Interviewer: Which residue stands out at this site?

Designer: An arginine of the target, a cupin domain-containing protein from Actinomycetes. It hydrogen-bonds to the backbone of a loop in our 89-residue minibinder, beside a hydrophobic patch. All structures and outcomes here come from comparing computed models, not from measurement.

Interviewer: The target sequence is: MSESAPATAQQDGYRVVDTSETAGGLSTIGKDRFVPVNRVPDGRGLARLWEADGVLFGPAPDSSVESPLFPTAAGVRFWTVTVPPEAPGTPLPAEFHSTETLDVGIVLSGRIVLEMEDGTSTELSAGQAFAQQGTPHNWRNPHTEDAVIAVVMMGWDR

The starting binder is: MSYKYILTEEKFEEIFKLAKEYFKKNPEKYEYFLENLDKYEKYYNELKEELDKNGEAETSIEMLLFILFGPNDFFDQKRYKKIEKILNK

A model of the two together, with the target as the first chain:
Amino acid sequence: MSESAPATAQQDGYRVVDTSETAGGLSTIGKDRFVPVNRVPDGRGLARLWEADGVLFGPAPDSSVESPLFPTAAGVRFWTVTVPPEAPGTPLPAEFHSTETLDVGIVLSGRIVLEMEDGTSTELSAGQAFAQQGTPHNWRNPHTEDAVIAVVMMGWDR
Amino acid sequence: MSYKYILTEEKFEEIFKLAKEYFKKNPEKYEYFLENLDKYEKYYNELKEELDKNGEAETSIEMLLFILFGPNDFFDQKRYKKIEKILNK
Repeated sequence: MSESAPATAQQDGYRVVDTSETAGGLSTIGKDRFVPVNRVPDGRGLARLWEADGVLFGPAPDSSVESPLFPTAAGVRFWTVTVPPEAPGTPLPAEFHSTETLDVGIVLSGRIVLEMEDGTSTELSAGQAFAQQGTPHNWRNPHTEDAVIAVVMMGWDR
Repeated sequence: MSYKYILTEEKFEEIFKLAKEYFKKNPEKYEYFLENLDKYEKYYNELKEELDKNGEAETSIEMLLFILFGPNDFFDQKRYKKIEKILNK
């Protein structure tokens, strides 16, 4: 934990432990990795905790290799996403997007607003979950603290 | 970002063209980008300087989206895939 981190902050990254089998077929602890949060200058961040394309079981991800943000059909991505506060006084223009994925997740810290095209919206706080079923949507953080969500993105077969 | 690409001047110009098209279709976003240009200009200049000096730069799609598209959503799948395709040429 960094010197300035609050108790719930995900400042540096995440420990990720996977499971595996020994040569003799017994279950075992596999890799024990640290996955850093990668940020752009405005504070948006991503941490890729797991990934697979086409085959859900396989070796631990190699973080040194190019890896698309979106899964293939039948693929998966497990992300944390850091959404920084909007600038005071000026709301960002909404940008509604859809993806060819089912996104299921939970808010790890902070609060985030999910907006839908029909004008409805809802706020989610830590411990609350969502299932984004490939519909156009917009995420906003009009608050003063980062929002962090954990999300599993699962590709659809079109 | 943890995954990196080699960006050449040719690839940069293709992606820059996508950004111009995006802003033509999204004038509200362009207005916001211009009003907040100081947030982006430093990083754009650093990337451009590296490209001009070395003929290439190492970067991520997320950084390109930040620099060239401003306060966009990284998870716009169509835009992300277009950029990814250019970078993988």

What does K29E/Y32H do in the binder's second helix?

Designer: It gives a far poorer predicted binder. Originally, binder K29 forms a salt bridge with target E95 and a hydrogen bond to the P93 backbone, while binder Y32 rests against target T90, L92 and P93. The new design cannot be placed reliably, so its contacts are unknown. A glutamate near E95 could be repelled, but either swap may be responsible.

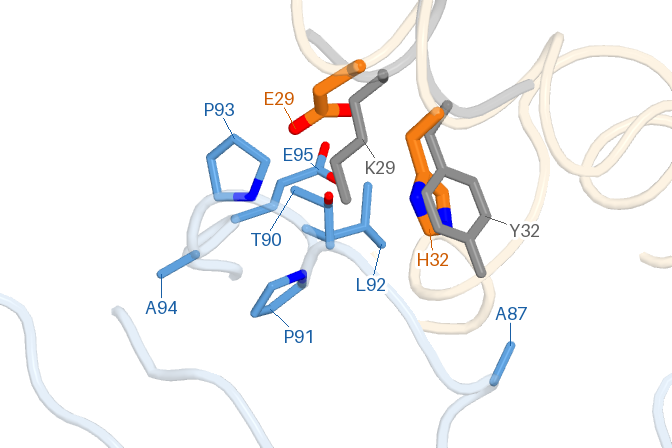
Binder swaps K29E/Y32H near target L92, P93 and E95, with old side chains gray, new ones orange and target residues blue. Dashes in these pictures mark polar contacts in a single prediction; some don't hold up in repeat predictions, and the text doesn't count them.

Interviewer: And E62D/F66L, in the third helix?

Designer: That pair is predicted to be harmful. The shorter aspartate loses the glutamate's contact with target L46, while leucine still meets target V40, P41 and D42. The binder's loop also loses the G70 bond to target R44 and the D73 contact with target H97, so smaller side chains here may support it less well.

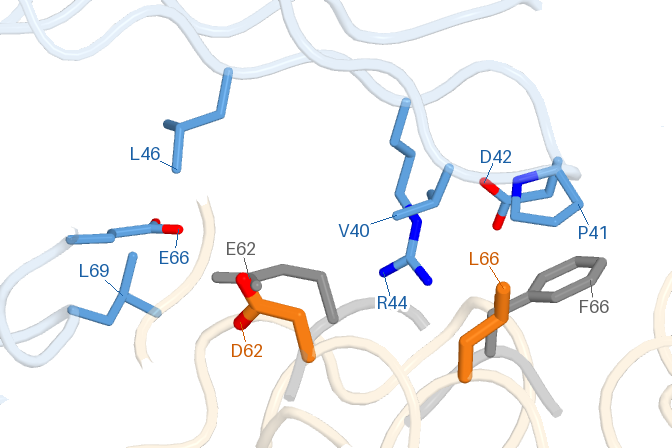
Binder swaps E62D/F66L beside target V40, P41, D42 and L46.

Interviewer: How does Y5T/N72Q fare?

Designer: It is a better predicted binder and becomes the best design so far. Binder position 5, in the strand, has no stable target contact before or after, and loop position 72 keeps its backbone bond to target R44. New hydrogen bonds appear elsewhere, from binder M1, K29 and P71 to target N38, A94 and R44, respectively. The benefit may be indirect, and I can't assign it to either swap.

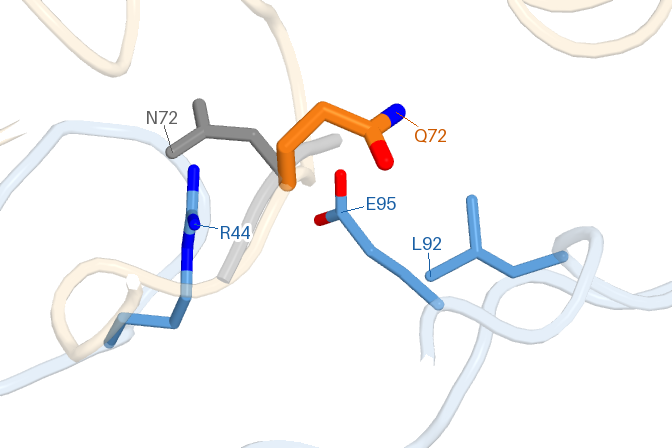
Binder swap N72Q with target R44, L92 and E95.

Interviewer: With those carried forward, what about Y32K?

Designer: It is predicted to be very harmful. The binder's tyrosine lies along target P91, L92 and P93, whereas lysine reaches only L92. Binder K29 regains its salt bridge to target E95, but binder P71 loses its bond to target R44. In this setting, a broad ring seems to cover the proline-rich loop better.

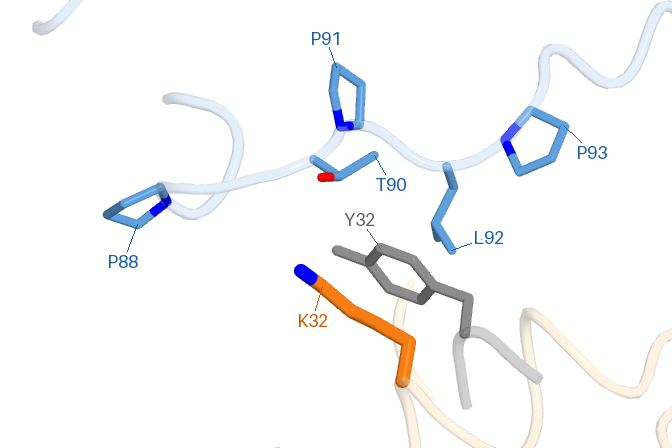
Binder swap Y32K beside target P91, L92 and P93.

Interviewer: What happens with K29F, a helical turn away?

Designer: This swap is predicted to be helpful, and it stays. Phenylalanine gives up the lysine's hydrogen bond to the target A94 backbone and lies against P93, A94 and E95, suggesting that this stretch rewards nonpolar coverage. Farther off, binder F75 trades target V81 for W79, and binder K81 gains a salt bridge with target E100.

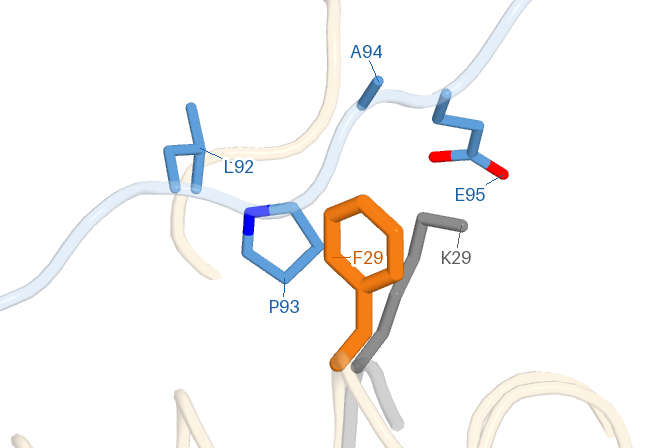
Binder swap K29F with target P93, A94 and E95.

Interviewer: And S2E/T5Y, near the binder's N-terminus?

Designer: The result is a poorer predicted binder. Glutamate meets target N38, where serine only grazed S64, and the restored tyrosine reaches target E66. However, binder F29 loses target A94, and binder Y80 loses target P68 and its bond to the L69 backbone. Those losses may outweigh the gains.

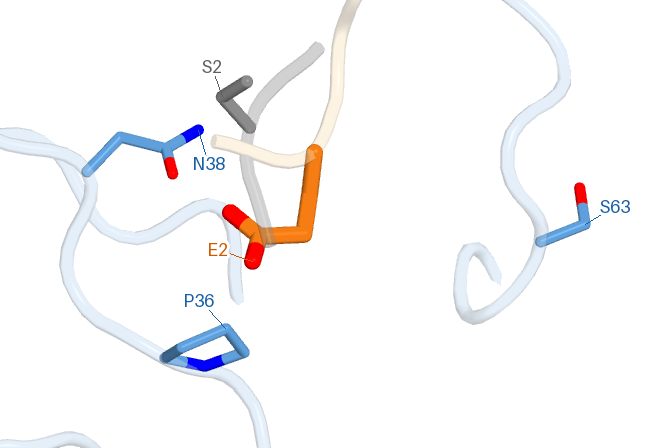
Binder swap S2E near target P36, N38 and S63.

Interviewer: What comes of Y3R/P71S, both in binder loops?

Designer: Together they are predicted to be very harmful. Arginine keeps the tyrosine's contacts with target V65 and E66, but brings a positive charge close to target R48. Serine retains the backbone bond to target R44 but loses proline's contact with L92, and binder G70 lets go of R44. Charge repulsion and a looser loop are both plausible causes.

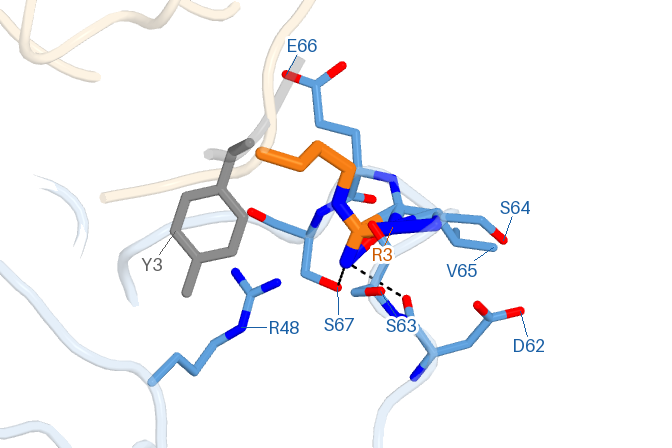
Binder swap Y3R near target R48, S64, V65 and E66.

Interviewer: Suppose the design carries T5Y/Y32K.

Designer: It is a poorer predicted binder than the best design so far. Binder position 5 makes no lasting contact either way, and lysine keeps only target L92 from the tyrosine's T90, L92 and P93. Binder F74 also loses target L46. Reduced packing may explain the decline.

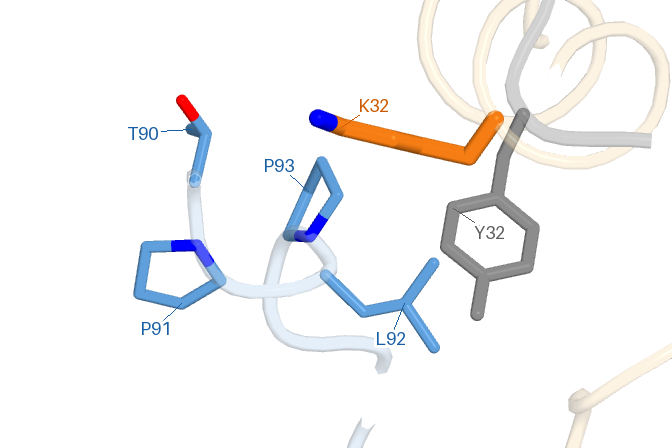
Binder swap Y32K with target T90, L92 and P93.

Interviewer: And if it carries Y32K/L65I?

Designer: That is a better predicted binder, and both swaps are kept. Lysine still touches target L92, but now hydrogen-bonds to the backbone of A87, P88 and T90, whose carbonyls suit its amino group. Binder E35 gains a bond to target T90, and binder S2 meets target L69. Position 65, in the binder's third helix, has no stable target contact as either residue. Since the other Y32K designs fare worse, isoleucine may adjust the binder's internal packing in a way that accommodates lysine.

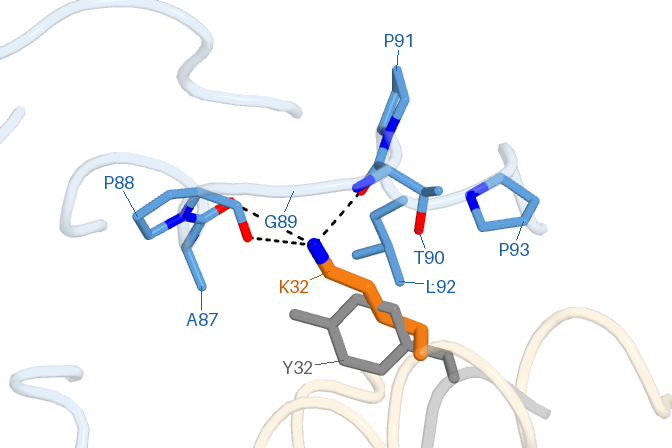
Binder swap Y32K with target A87, P88, T90 and L92.

Interviewer: From there, what does G70Y/R79Y do?

Designer: It is predicted to be very harmful. Beforehand, the binder's G70 backbone bonds to target R44, and R79, in its fourth helix, pairs with target E95. Afterward, there is no trustworthy placement to inspect. Tyrosine might distort a turn that needs glycine, and the other swap removes a complementary charge.

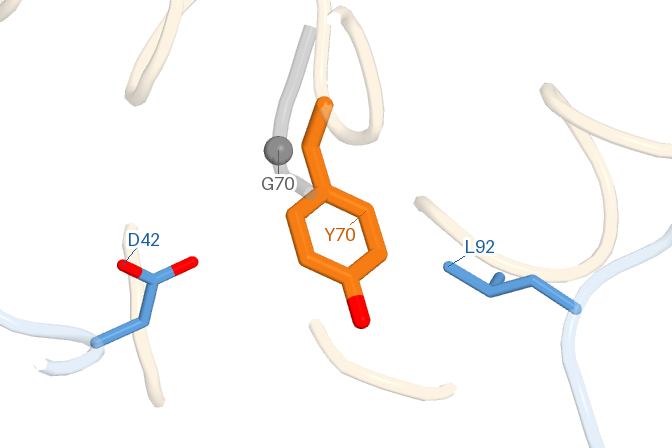
Binder swap G70Y near target D42 and L92.

Interviewer: How about S2Q/E35Q?

Designer: That makes a much poorer predicted binder. Binder S2 has a backbone-to-backbone bond with target S67 and touches L69, while its replacement sits against N38 instead. In the binder's second helix, E35 hydrogen-bonds to target T90, which Q35 only brushes. The salt bridge from binder R79 to target E95 also disappears, so the damage seems widely spread.

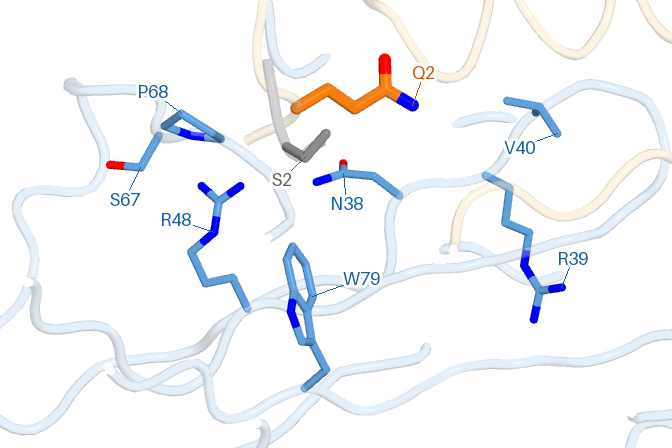
Binder swap S2Q near target N38, S67 and P68.

Interviewer: What about G70P/D73N, within one binder loop?

Designer: The pair is predicted to be very harmful. Proline loses glycine's backbone bond to target R44, and asparagine gives up aspartate's contact with target H97, scarcely reaching R44. Proline restricts backbone angles and may prevent the loop's former shape, although its effect isn't isolated here.

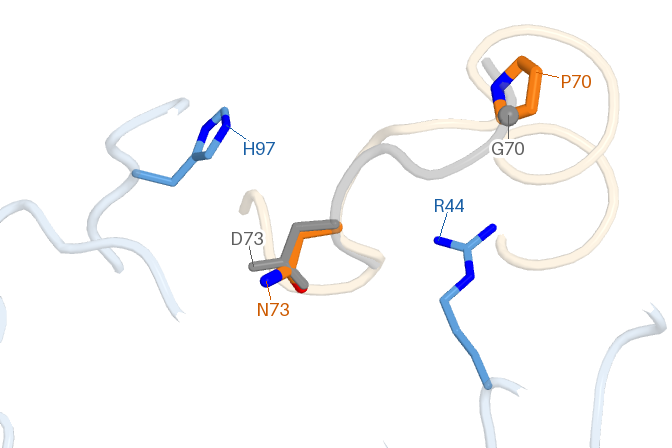
Binder swaps G70P/D73N with target R44 and H97.

Interviewer: And F29Y/F74L?

Designer: This design is a far poorer predicted binder. Tyrosine hydrogen-bonds to the target P93 backbone, but its packing shifts from P93, A94 and E95 to L92 and E95. In the binder's loop, leucine keeps target R44 and L46 but loses V40. The phenylalanines may simply fit these surfaces more closely.

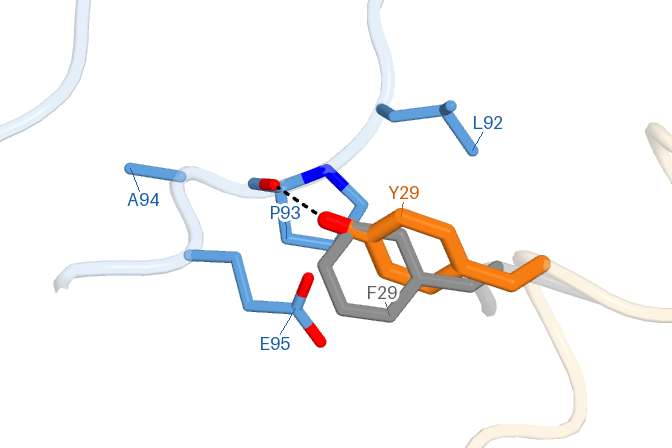
Binder swap F29Y beside target L92, P93, A94 and E95.

Interviewer: What does M1T/S2W do at the binder's tip?

Designer: It is predicted to be strongly harmful. Threonine hydrogen-bonds to target N38 and E66, where methionine only leaned on N38. Tryptophan leaves serine's partners, target S67 and L69, and spreads over N38, R39, V40 and L46. Meanwhile, binder K32 loses its bonds to target A87 and P88. The bulky ring may win local contacts by shifting the whole binder.

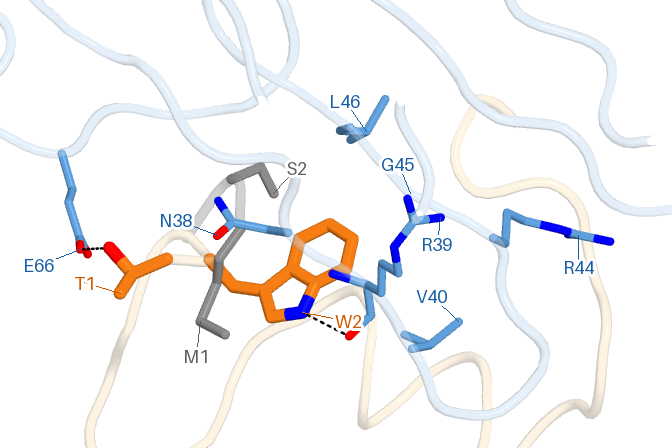
Binder swaps M1T/S2W near target N38, R39, V40 and E66, with the old binder laid onto the new pose.

Interviewer: How does F66W turn out?

Designer: Alone, it yields a much poorer predicted binder. Tryptophan keeps the contacts with target V40, P41 and D42 and even adds a hydrogen bond to D42. Elsewhere, binder S2 loses target L69, and binder F75 moves from target V81 to W79. I infer a size preference, which would also fit the decline of the earlier design with leucine here.

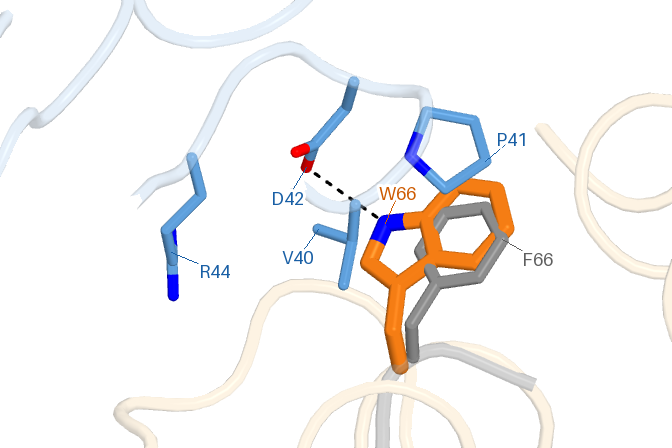
Binder swap F66W with target V40, P41 and D42.

Interviewer: And M63I/R79N?

Designer: Those swaps are predicted to be very harmful. M63, in the binder's third helix, lies against target V40 and P41, and binder R79 pairs with target E95. The altered design has no dependable docking arrangement. Both designs that replace R79 share this problem, hinting that its charge matters, but each has another swap, and branched isoleucine could fit badly where flexible methionine sits.

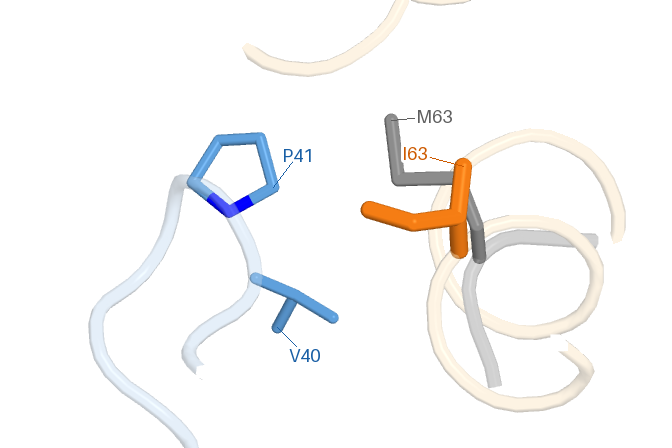
Binder swap M63I beside target V40 and P41.

Interviewer: What about reversing a charge with K32D?

Designer: It is predicted to be harmless, with about the same outcome, so the best design so far keeps lysine. Aspartate touches target L92 but lacks the bonds to the A87, P88 and T90 backbone. New contacts from binder M1 and S2 to target R39 and R48, respectively, may compensate. Lysine's bonds therefore look dispensable, and their loss alone probably doesn't explain the other declines.

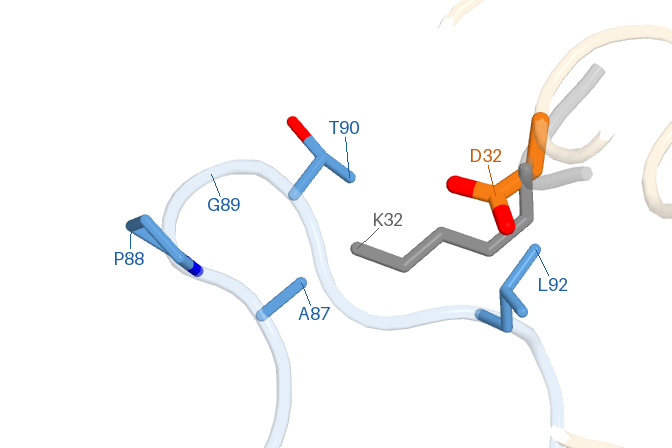
Binder swap K32D near target A87, P88, T90 and L92.

Interviewer: What happens with P71G/Q72F?

Designer: The design is a far poorer predicted binder. Glycine keeps the backbone bond to target R44 but loses proline's contact with L92. Phenylalanine forfeits glutamine's bonds to target R44 and E95 and only skims L92. Binder D73 also ends up near the like-charged target E95. Added flexibility and lost polar contacts could both contribute.

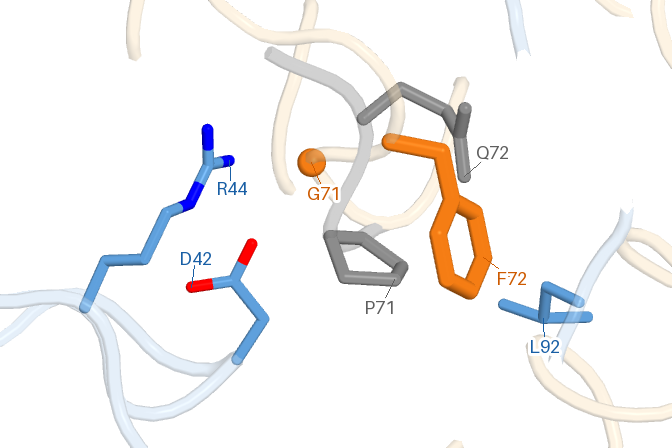
Binder swaps P71G/Q72F near target D42, R44 and L92, with the old binder laid onto the new pose.

Interviewer: Which design is best overall?

Designer: The one carrying Y5T/K29F/Y32K/L65I/N72Q. It is a far better predicted binder than the start, with a confidently modelled interface.

Its sequence is: MSYKTILTEEKFEEIFKLAKEYFKKNPEFYEKFLENLDKYEKYYNELKEELDKNGEAETSIEMLIFILFGPQDFFDQKRYKKIEKILNK

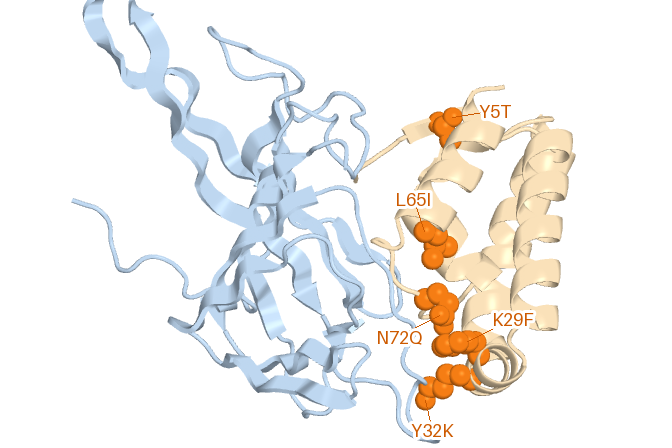
The whole final complex, with the target pale blue, the binder pale orange and side chains that differ from the start as orange spheres.

Interviewer: So what does this target want from a binder?

Designer: The predictions favor a loop whose backbone at positions 70 to 72 engages target R44, here as glycine, proline and glutamine. Beside it, binder F74 covers target V40 and L46, and binder F75, which is never swapped, sits among target L46, L69, F70, V81 and M153. Methionine at binder position 63 and phenylalanine at 66 cover target V40 and P41.

Along target P93 to E95, they favor phenylalanine at binder position 29, with R79 supplying a positive partner for E95. Position 32 depends on context: tyrosine does better with L65, while lysine or aspartate serves alongside I65. A small serine at position 2 is also favored, though that evidence comes from paired swaps, as does the evidence for the loop, M63 and R79.

They argue against tryptophan at 66 and, less directly, against reshaping the loop, removing R79, or placing like charges near target R48 or E95. An extra hydrogen bond or broader local contact is no gain in these models unless the rest of the interface keeps its fit.